The target is a yippee-like protein from Pentapetalae, a large group of flowering plants.

Target sequence: MDNMISISPRLYACYNCHNHVALHDDIVSKTFRVLAIRRLAHHGRAFLFSHVMNVVTGIVHEQQMLTGLHRVAEVSCSDCGEVLGWTYEKAYEETQKYKEGKTVLEKFKIVKDNW

The site centres on an exposed target strand and its neighbouring loops. An 81-residue minibinder pairs a strand of its own with it and rests helices on either side.

Starting binder: MTVKSVKKAQREFLAAVRADAKEIFKKEPKDFKLFMKLVKKMLRSMLKQAKEALAKGDEPDFHLPVVLDMKDAKQIVRANQ

Modelled complex:
């Protein structure tokens, strides 16, 4: 009658310390491409999550993007301090409001756990 | 960090975005060209800022990376026509 439900959901963990930071089932978008030049310049993919856990949010600031102005903050692992991505506090363009309250994690900064 | 490493990362990012955009705009070559022009303009601005910081002996620090959700590509073109 009921579907089989996993007791141990598919998780993502911090690459550096393996603290659990997100659930696979919370992914909203997998189509982000990222270019970061803080500390080490790199290109990669990222996922937008509806919810994340065990993270610390940094200072909120405004960022002008190709999709308009946003208020955003860095997100760091609560255990080791590794910067993992950012969260959208506000999106000023109507077409971008689907991102509000959601968090992007860079794919190379997270690893699968319990899969 | 060096200007060389920033340029390398930009080339990799641009190549990946170009491949995605080629598929997204395969029937709209004018839209493809506009989209790539907008991305390149953003990258030039980012590189200028990185060079200025490095010339002062600072580390470039964009609080956030440059990002694109590629599902927004068509909206970006429409907003800039």
């Amino acid at each position: 009658m009921d579907n089989m439900i996993s007791i141990s959901p598919r998780l993502y963990a911090c690459y550096n310390c393996h603290n659990h930071v997100a659930l696979h089932d919370d992914i909203v978008s997998k189509t982000f491409r990222v270019l970061a030049i803080r500390r080490l310049a790199h290109h990669g993919r990222a996922f937008l999550f509806s919810h994340v856990m065990n993270v610390v949010t940094g200072i909120v600031h405004e960022q002008q993007m190709l999709t308009g102005l946003h208020r955003v903050a860095e997100v760091s692992c609560s255990d080791c301090g590794e910067v993992l991505g950012w969260t959208y506090e506000k999106a000023y363009e109507e077409t971008q409001k689907y991102k509000e309250g959601k968090t992007v994690l860079e794919k190379f900064k997270i690893v699968k756990d319990n899969w | 960090m060096t200007v060389k490493s920033v340029k390398k990362a930009q080339r990799e990012f641009l190549a990946a975005v170009r491949a995605d955009a080629k598929e997204i705009f395969k029937k709209e070559p004018k839209d493809f060209k506009l989209f790539m022009k907008l991305v390149k303009k953003m990258l030039r601005s980012m590189l200028k800022q990185a060079k200025e910081a490095l010339a002062k002996g600072d580390e470039p620090d964009f609080h956030l990376p440059v990002v694109l959700d590629m599902k927004d590509a068509k909206q970006i073109v429409r907003a800039n026509q």

All structures and binding effects described here are computed, with none measured. Each variant is compared with the reference, the best design so far, which begins as the starting binder. Substitutions are always in the binder and carry forward only when a variant becomes the reference.

## Variant 1: V17D and E59Y

Binder V17, in the first helix, grazes target R33, while loop residue E59 has no lasting contact. What do aspartate and tyrosine do in their places?

Prediction: Computed binding goes down. D17 forms a salt bridge with target R33 and Y59 finds no partner, while binder D61 loses its salt bridge to target R38. The new charge pair may not repay that loss.

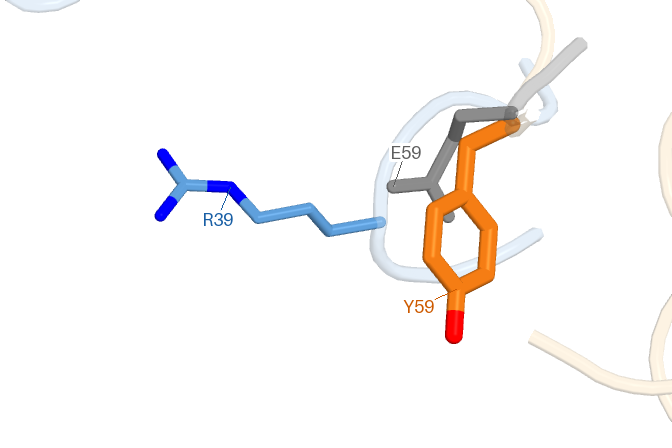
E59Y is shown near target R39, with the old side chain gray, the new one orange and target residues blue. These views use one predicted model apiece and draw its polar contacts as dashes; only those that persist from model to model count as bonds in the text.

## Variant 2: F13M and D20P

In the first helix, F13 lies against target R33, V34, L35 and H43, and D20 forms a salt bridge with R33. How does the binder fare with F13M and D20P?

Prediction: It underperforms in silico. M13 misses target V34, and P20 gives up the salt bridge. Either loss could matter, as could proline's tendency to disrupt helices.

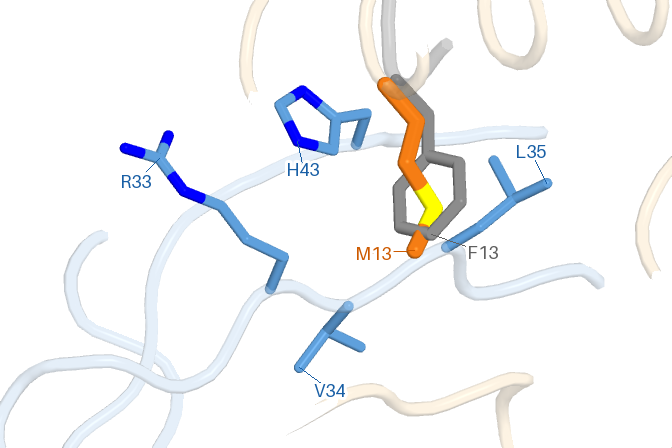
F13M is shown with target R33, V34, L35 and H43.

## Variant 3: F13D and D69P

Binder F13 covers the target strand, while D69, on the binder's strand, hydrogen-bonds to target S29, T31 and Y98. What follows from F13D and D69P?

Prediction: Computed binding drops sharply, and the binder cannot be placed reliably. Plausibly, a charge suits the greasy target V34 and L35 poorly, and proline cannot replace aspartate's hydrogen bonds.

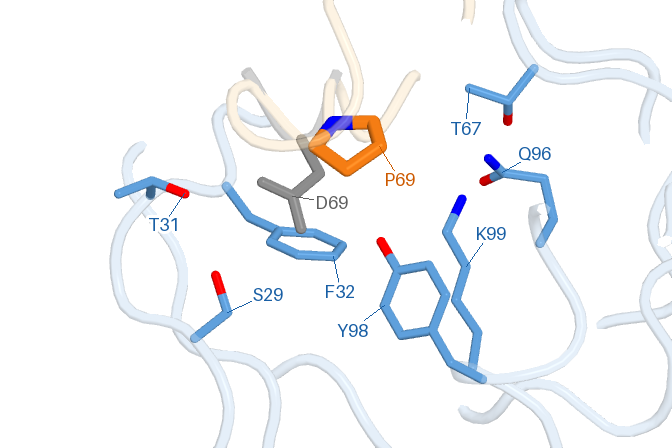
D69P is shown with target residues including S29, T31, F32 and Y98.

## Variant 4: V17A and L68Q

Binder V17 brushes target R33, and strand residue L68 bonds to that arginine's backbone while touching target L66. Do V17A and L68Q change anything?

Prediction: The pair is predicted to weaken binding. A17 stays marginal, and Q68 keeps the backbone bond but leaves target L66. Binder F13 and P65 also lose some packing, so reduced nonpolar contact is a likely cause.

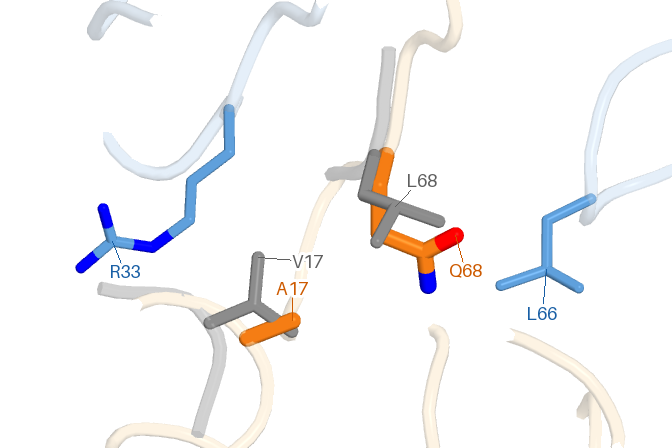
L68Q and V17A appear with target R33 and L66.

## Variant 5: Q10Y and F13M

Binder Q10 only just reaches target L35, which F13 contacts from one helical turn away. What happens with tyrosine at 10 and methionine at 13?

Prediction: This variant underperforms in silico by a wide margin. Y10 skims target L40, while M13 touches L35, L40 and H43 but leaves R33 and V34. Neighbouring contacts shift too, suggesting that the helix sits less favorably.

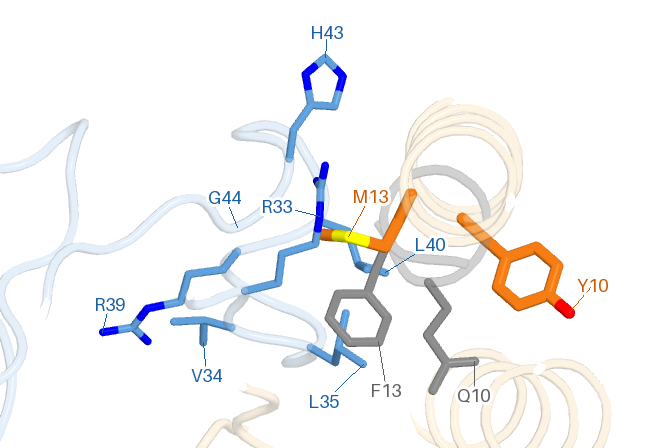
F13M and Q10Y appear with target residues including R33, V34, L35, L40 and H43.

## Variant 6: A16W and V17Y

On the first helix, A16 rests on target R33 and V17 lies just within its reach. What is the effect of two large aromatics here?

Prediction: Computed binding is about the same. Both rings meet target R33, and W16 also reaches H43, G44 and R45. Binder F13 loses its contact with that R33 side chain, so gains and losses may cancel.

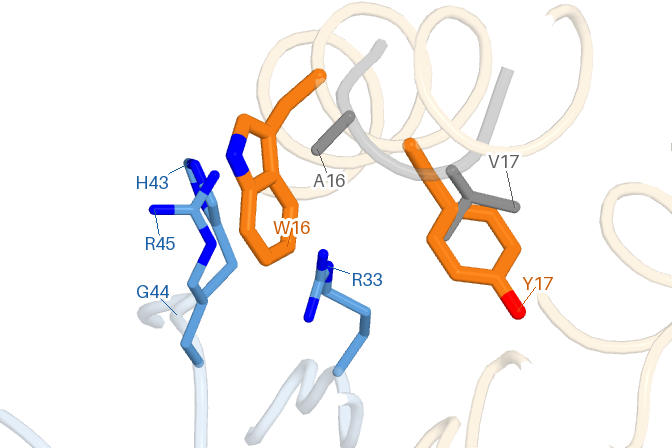
A16W and V17Y are drawn with target R33, H43, G44 and R45.

## Variant 7: F13Q and K71W

Binder F13 sits over target R33 through L35, while K71, in the third helix, lightly touches target S29, T31 and Y98. How do F13Q and K71W compare?

Prediction: They are predicted to weaken binding greatly, and no dependable bound arrangement emerges. Losing the aromatic ring is a reasonable suspect, though the bulky tryptophan may contribute.

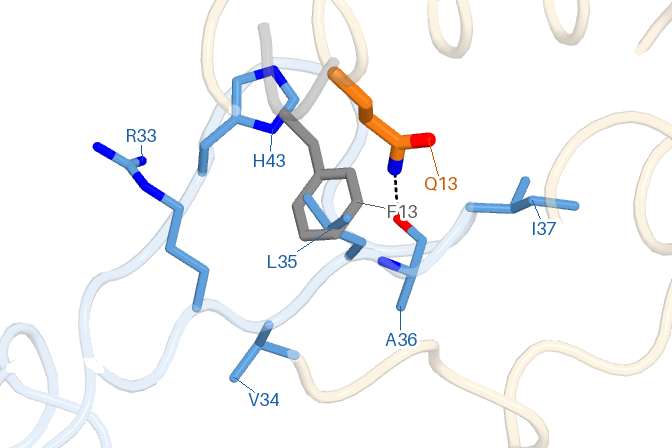
F13Q is drawn with target R33 through I37 and H43.

## Variant 8: D69K and Q75A

Binder D69 hydrogen-bonds to target S29, T31 and Y98, and Q75, in the third helix, leans on target T95. What comes of D69K with Q75A?

Prediction: Computed binding goes down steeply. K69 touches target F32 and Y98 without the hydrogen bonds, and A75 has no stable contact. The target's cluster of hydroxyl groups probably prefers a compact acceptor such as aspartate.

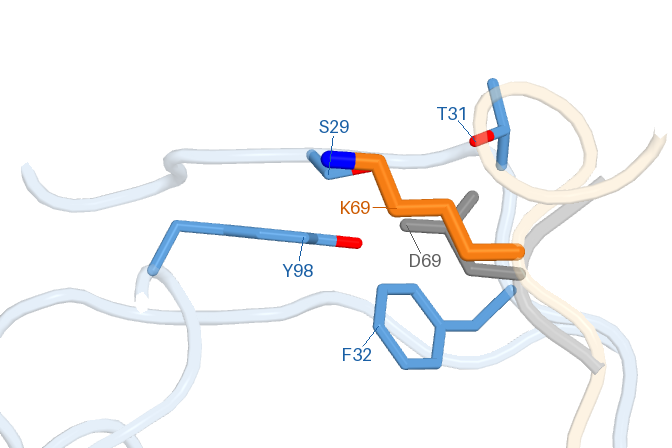
D69K is shown with target S29, T31, F32 and Y98.

## Variant 9: V67P and L68D

On the binder's strand, V67 contacts target V34, M65 and W86, and L68 contacts target L66. Where do proline and aspartate leave the design?

Prediction: It outperforms in silico and becomes the reference. P67 makes only glancing contacts, but D68 keeps the backbone bond to target R33, meets F32 and M65, hydrogen-bonds to Y88 and forms a salt bridge with K99. These polar partners may outweigh a lost backbone bond between binder V66 and target L35.

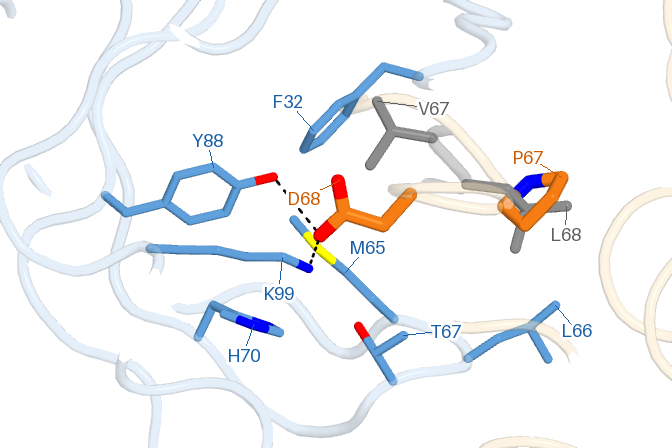
L68D and V67P are shown with target residues including F32, M65, L66, Y88 and K99.

## Variant 10: H63R and P65M

Binder loop residue H63 skims target L35 through R38 and Q63, while strand residue P65 lies on target V34 and W86. Do H63R and P65M shift the balance?

Prediction: The variant ties with the reference in silico. R63 gains a salt bridge to target E74 and a backbone hydrogen bond to Q63, and binder M65 meets target Q63 and W86. Repulsion between R63 and nearby target R38 may offset the gains.

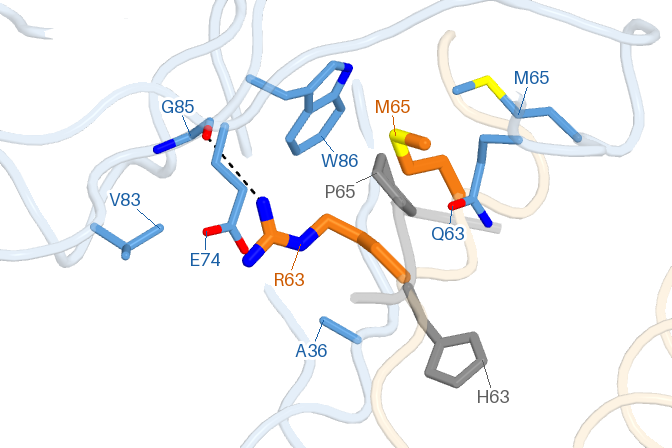
H63R and P65M appear with target residues including Q63, E74 and W86.

## Variant 11: F62P and D68I

Binder loop residue F62 hardly reaches target R38, whereas D68 engages target F32, M65, Y88 and K99. What results from F62P and D68I?

Prediction: Computed binding goes up, and both substitutions join P67 in the reference. P62 rests on target Q63, and I68 trades the polar side-chain links for target L66 while keeping its backbone bond. Binder E59 gains a salt bridge to target R38. A stiffer loop, renewed nonpolar packing or both could be responsible.

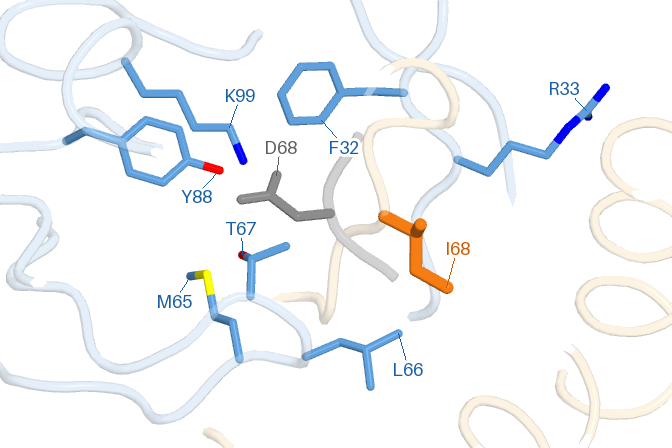
D68I appears with target residues including R33, L66, Y88 and K99.

## Variant 12: E12Q and P67K

In the first helix, E12 hydrogen-bonds to target H43, and binder P67 now nestles among target F32, M65 and W86. How do E12Q and P67K fare?

Prediction: They underperform in silico. Q12 touches target H43 without the hydrogen bond, while K67 bonds to target Q63 and keeps W86 but leaves F32 and M65. A charged side chain probably fits this nonpolar patch less well.

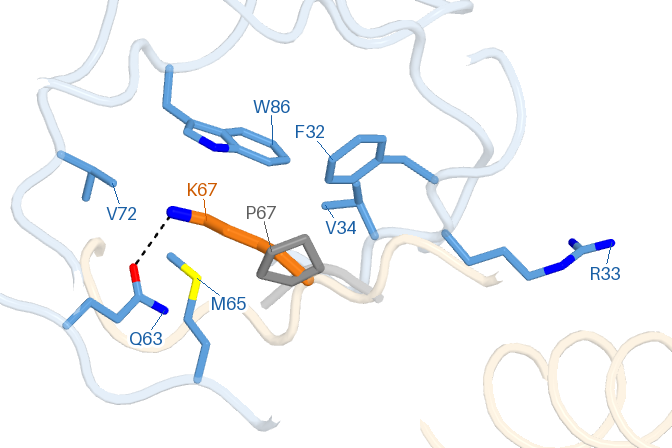
P67K is drawn with target residues including F32, Q63, M65 and W86.

## Variant 13: Q10M and A16Y

Binder Q10 grazes target L35, and A16 sits against target R33. What do methionine and tyrosine bring to these helix positions?

Prediction: Together they are predicted to weaken binding. M10 brushes target L35 and I37, Y16 adds target H43 to its R33 contact, and binder A9 loses target A41. These small changes do not explain the result.

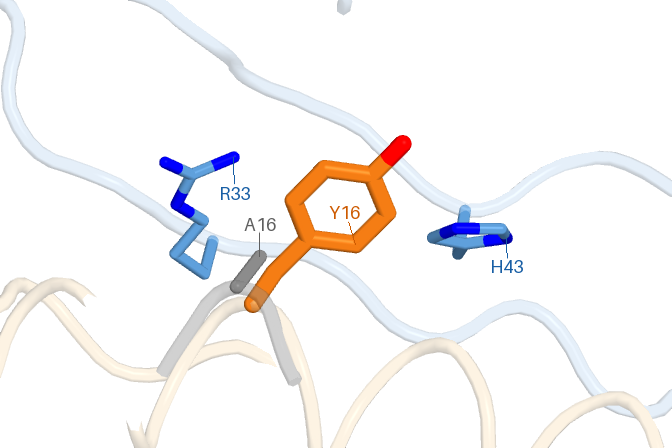
A16Y is drawn with target R33 and H43.

## Variant 14: D20W and D72H

Binder D20 pairs with target R33, while D72, in the third helix, pairs with target K99 and hydrogen-bonds to Q96 and Y98. What happens with D20W and D72H?

Prediction: Computed binding falls far below the reference, and the binder's position becomes uncertain. Removing the negative partners of two positive target residues is a likely cause, though their shares cannot be separated.

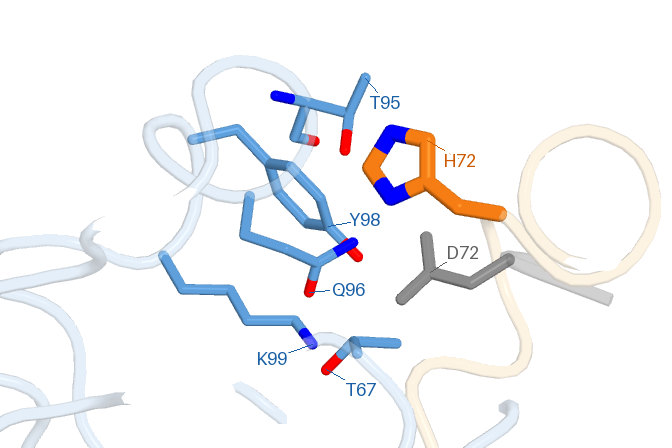
D72H is overlaid on the reference's pose, with target T67, T95, Q96, Y98 and K99.

## Variant 15: L64K and P65M

Binder loop residue L64 contacts target H61, V72, E74 and W86, and P65 contacts target A36 and W86. How does the design respond to L64K and P65M?

Prediction: The pair is predicted to strengthen binding and enters the reference. K64 lies against target I37 and bonds to it backbone to backbone, while binder M65 keeps target A36 and W86 and adds a backbone hydrogen bond to Q63. Longer strand pairing may explain the gain. P65M brought no clear benefit alongside H63R, so its context seems to matter.

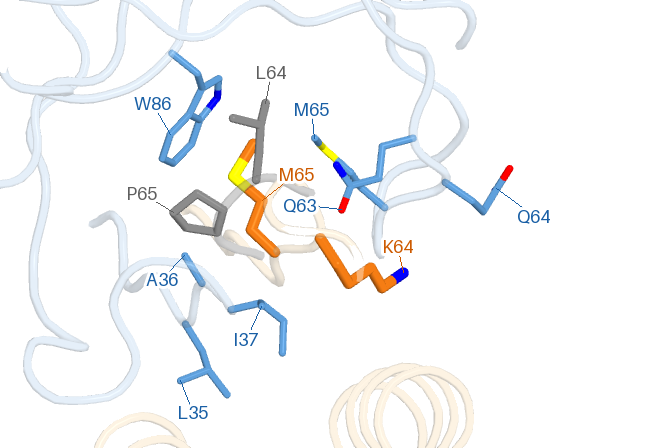
P65M and L64K are shown with target residues including A36, I37, Q63 and W86.

## Variant 16: M42E and M70L

In the second helix, M42 touches target M65 and L66, and in the third, M70 bonds to the backbone of target T31. What do M42E and M70L do?

Prediction: Computed binding holds roughly level. E42 keeps only target L66, while L70 retains the backbone bond and adds contact with target R33. The packing changes may balance.

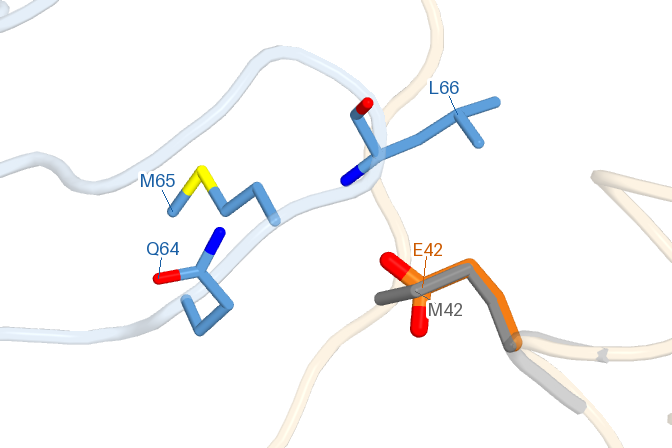
M42E is shown with target Q64, M65 and L66.

## Variant 17: A9E and M46F

Binder A9, in the first helix, touches target L40, and M46, in the second, covers target L35, A36 and I37. Do the larger glutamate and phenylalanine make a difference?

Prediction: The variant performs about like the reference in silico. E9 adds target A41 and a hydrogen bond to H43, and F46 adds target L40. Binder Q10 and K64 lose packing on target L35 and I37, respectively, perhaps cancelling the benefit.

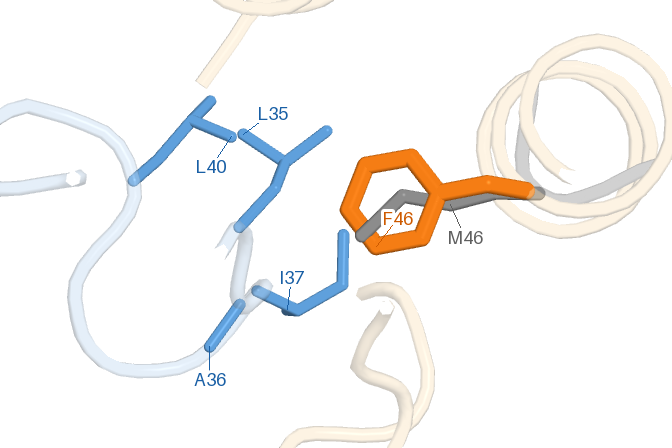
M46F appears with target L35, A36, I37 and L40.

## What the target wants

The best design overall is variant 15, which far outperforms the starting binder in silico. It carries F62P, L64K, P65M, V67P and L68I, and its interface is modelled with confidence.

Final binder: MTVKSVKKAQREFLAAVRADAKEIFKKEPKDFKLFMKLVKKMLRSMLKQAKEALAKGDEPDPHKMVPIDMKDAKQIVRANQ

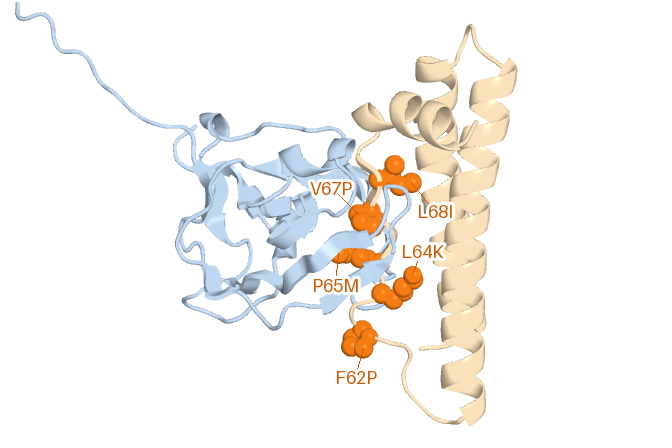
The final complex shows the target in pale blue, the binder in pale orange and side chains that differ from the start as orange spheres.

The predictions favor a binder that pairs with the exposed target strand, with backbone bonds from binder positions 64, 66, 68 and 70 to target I37, L35, R33 and T31. Every retained substitution lies in this stretch or the loop before it, although each arrived in a pair. Nonpolar side chains at binder 65 and 67 suit the surface around target W86. Position 68 can use isoleucine against target L66, as in the best design, or aspartate reaching target Y88 and K99.

Around that strand, the predictions favor keeping aromatic F13 over target R33 through L35, and aspartates at binder 20, 69 and 72, facing target R33, S29 and T31, and K99, respectively. Methionine or phenylalanine at binder 46 covers target L35 through I37.

Avoid replacing F13 or those aspartates, since every variant that does so underperforms in silico, and be wary of lysine at 67 or glutamine at 68. Extra bulk at binder 9, 10, 16 and 17 brings no predicted gain in the combinations tried, even where it adds contacts.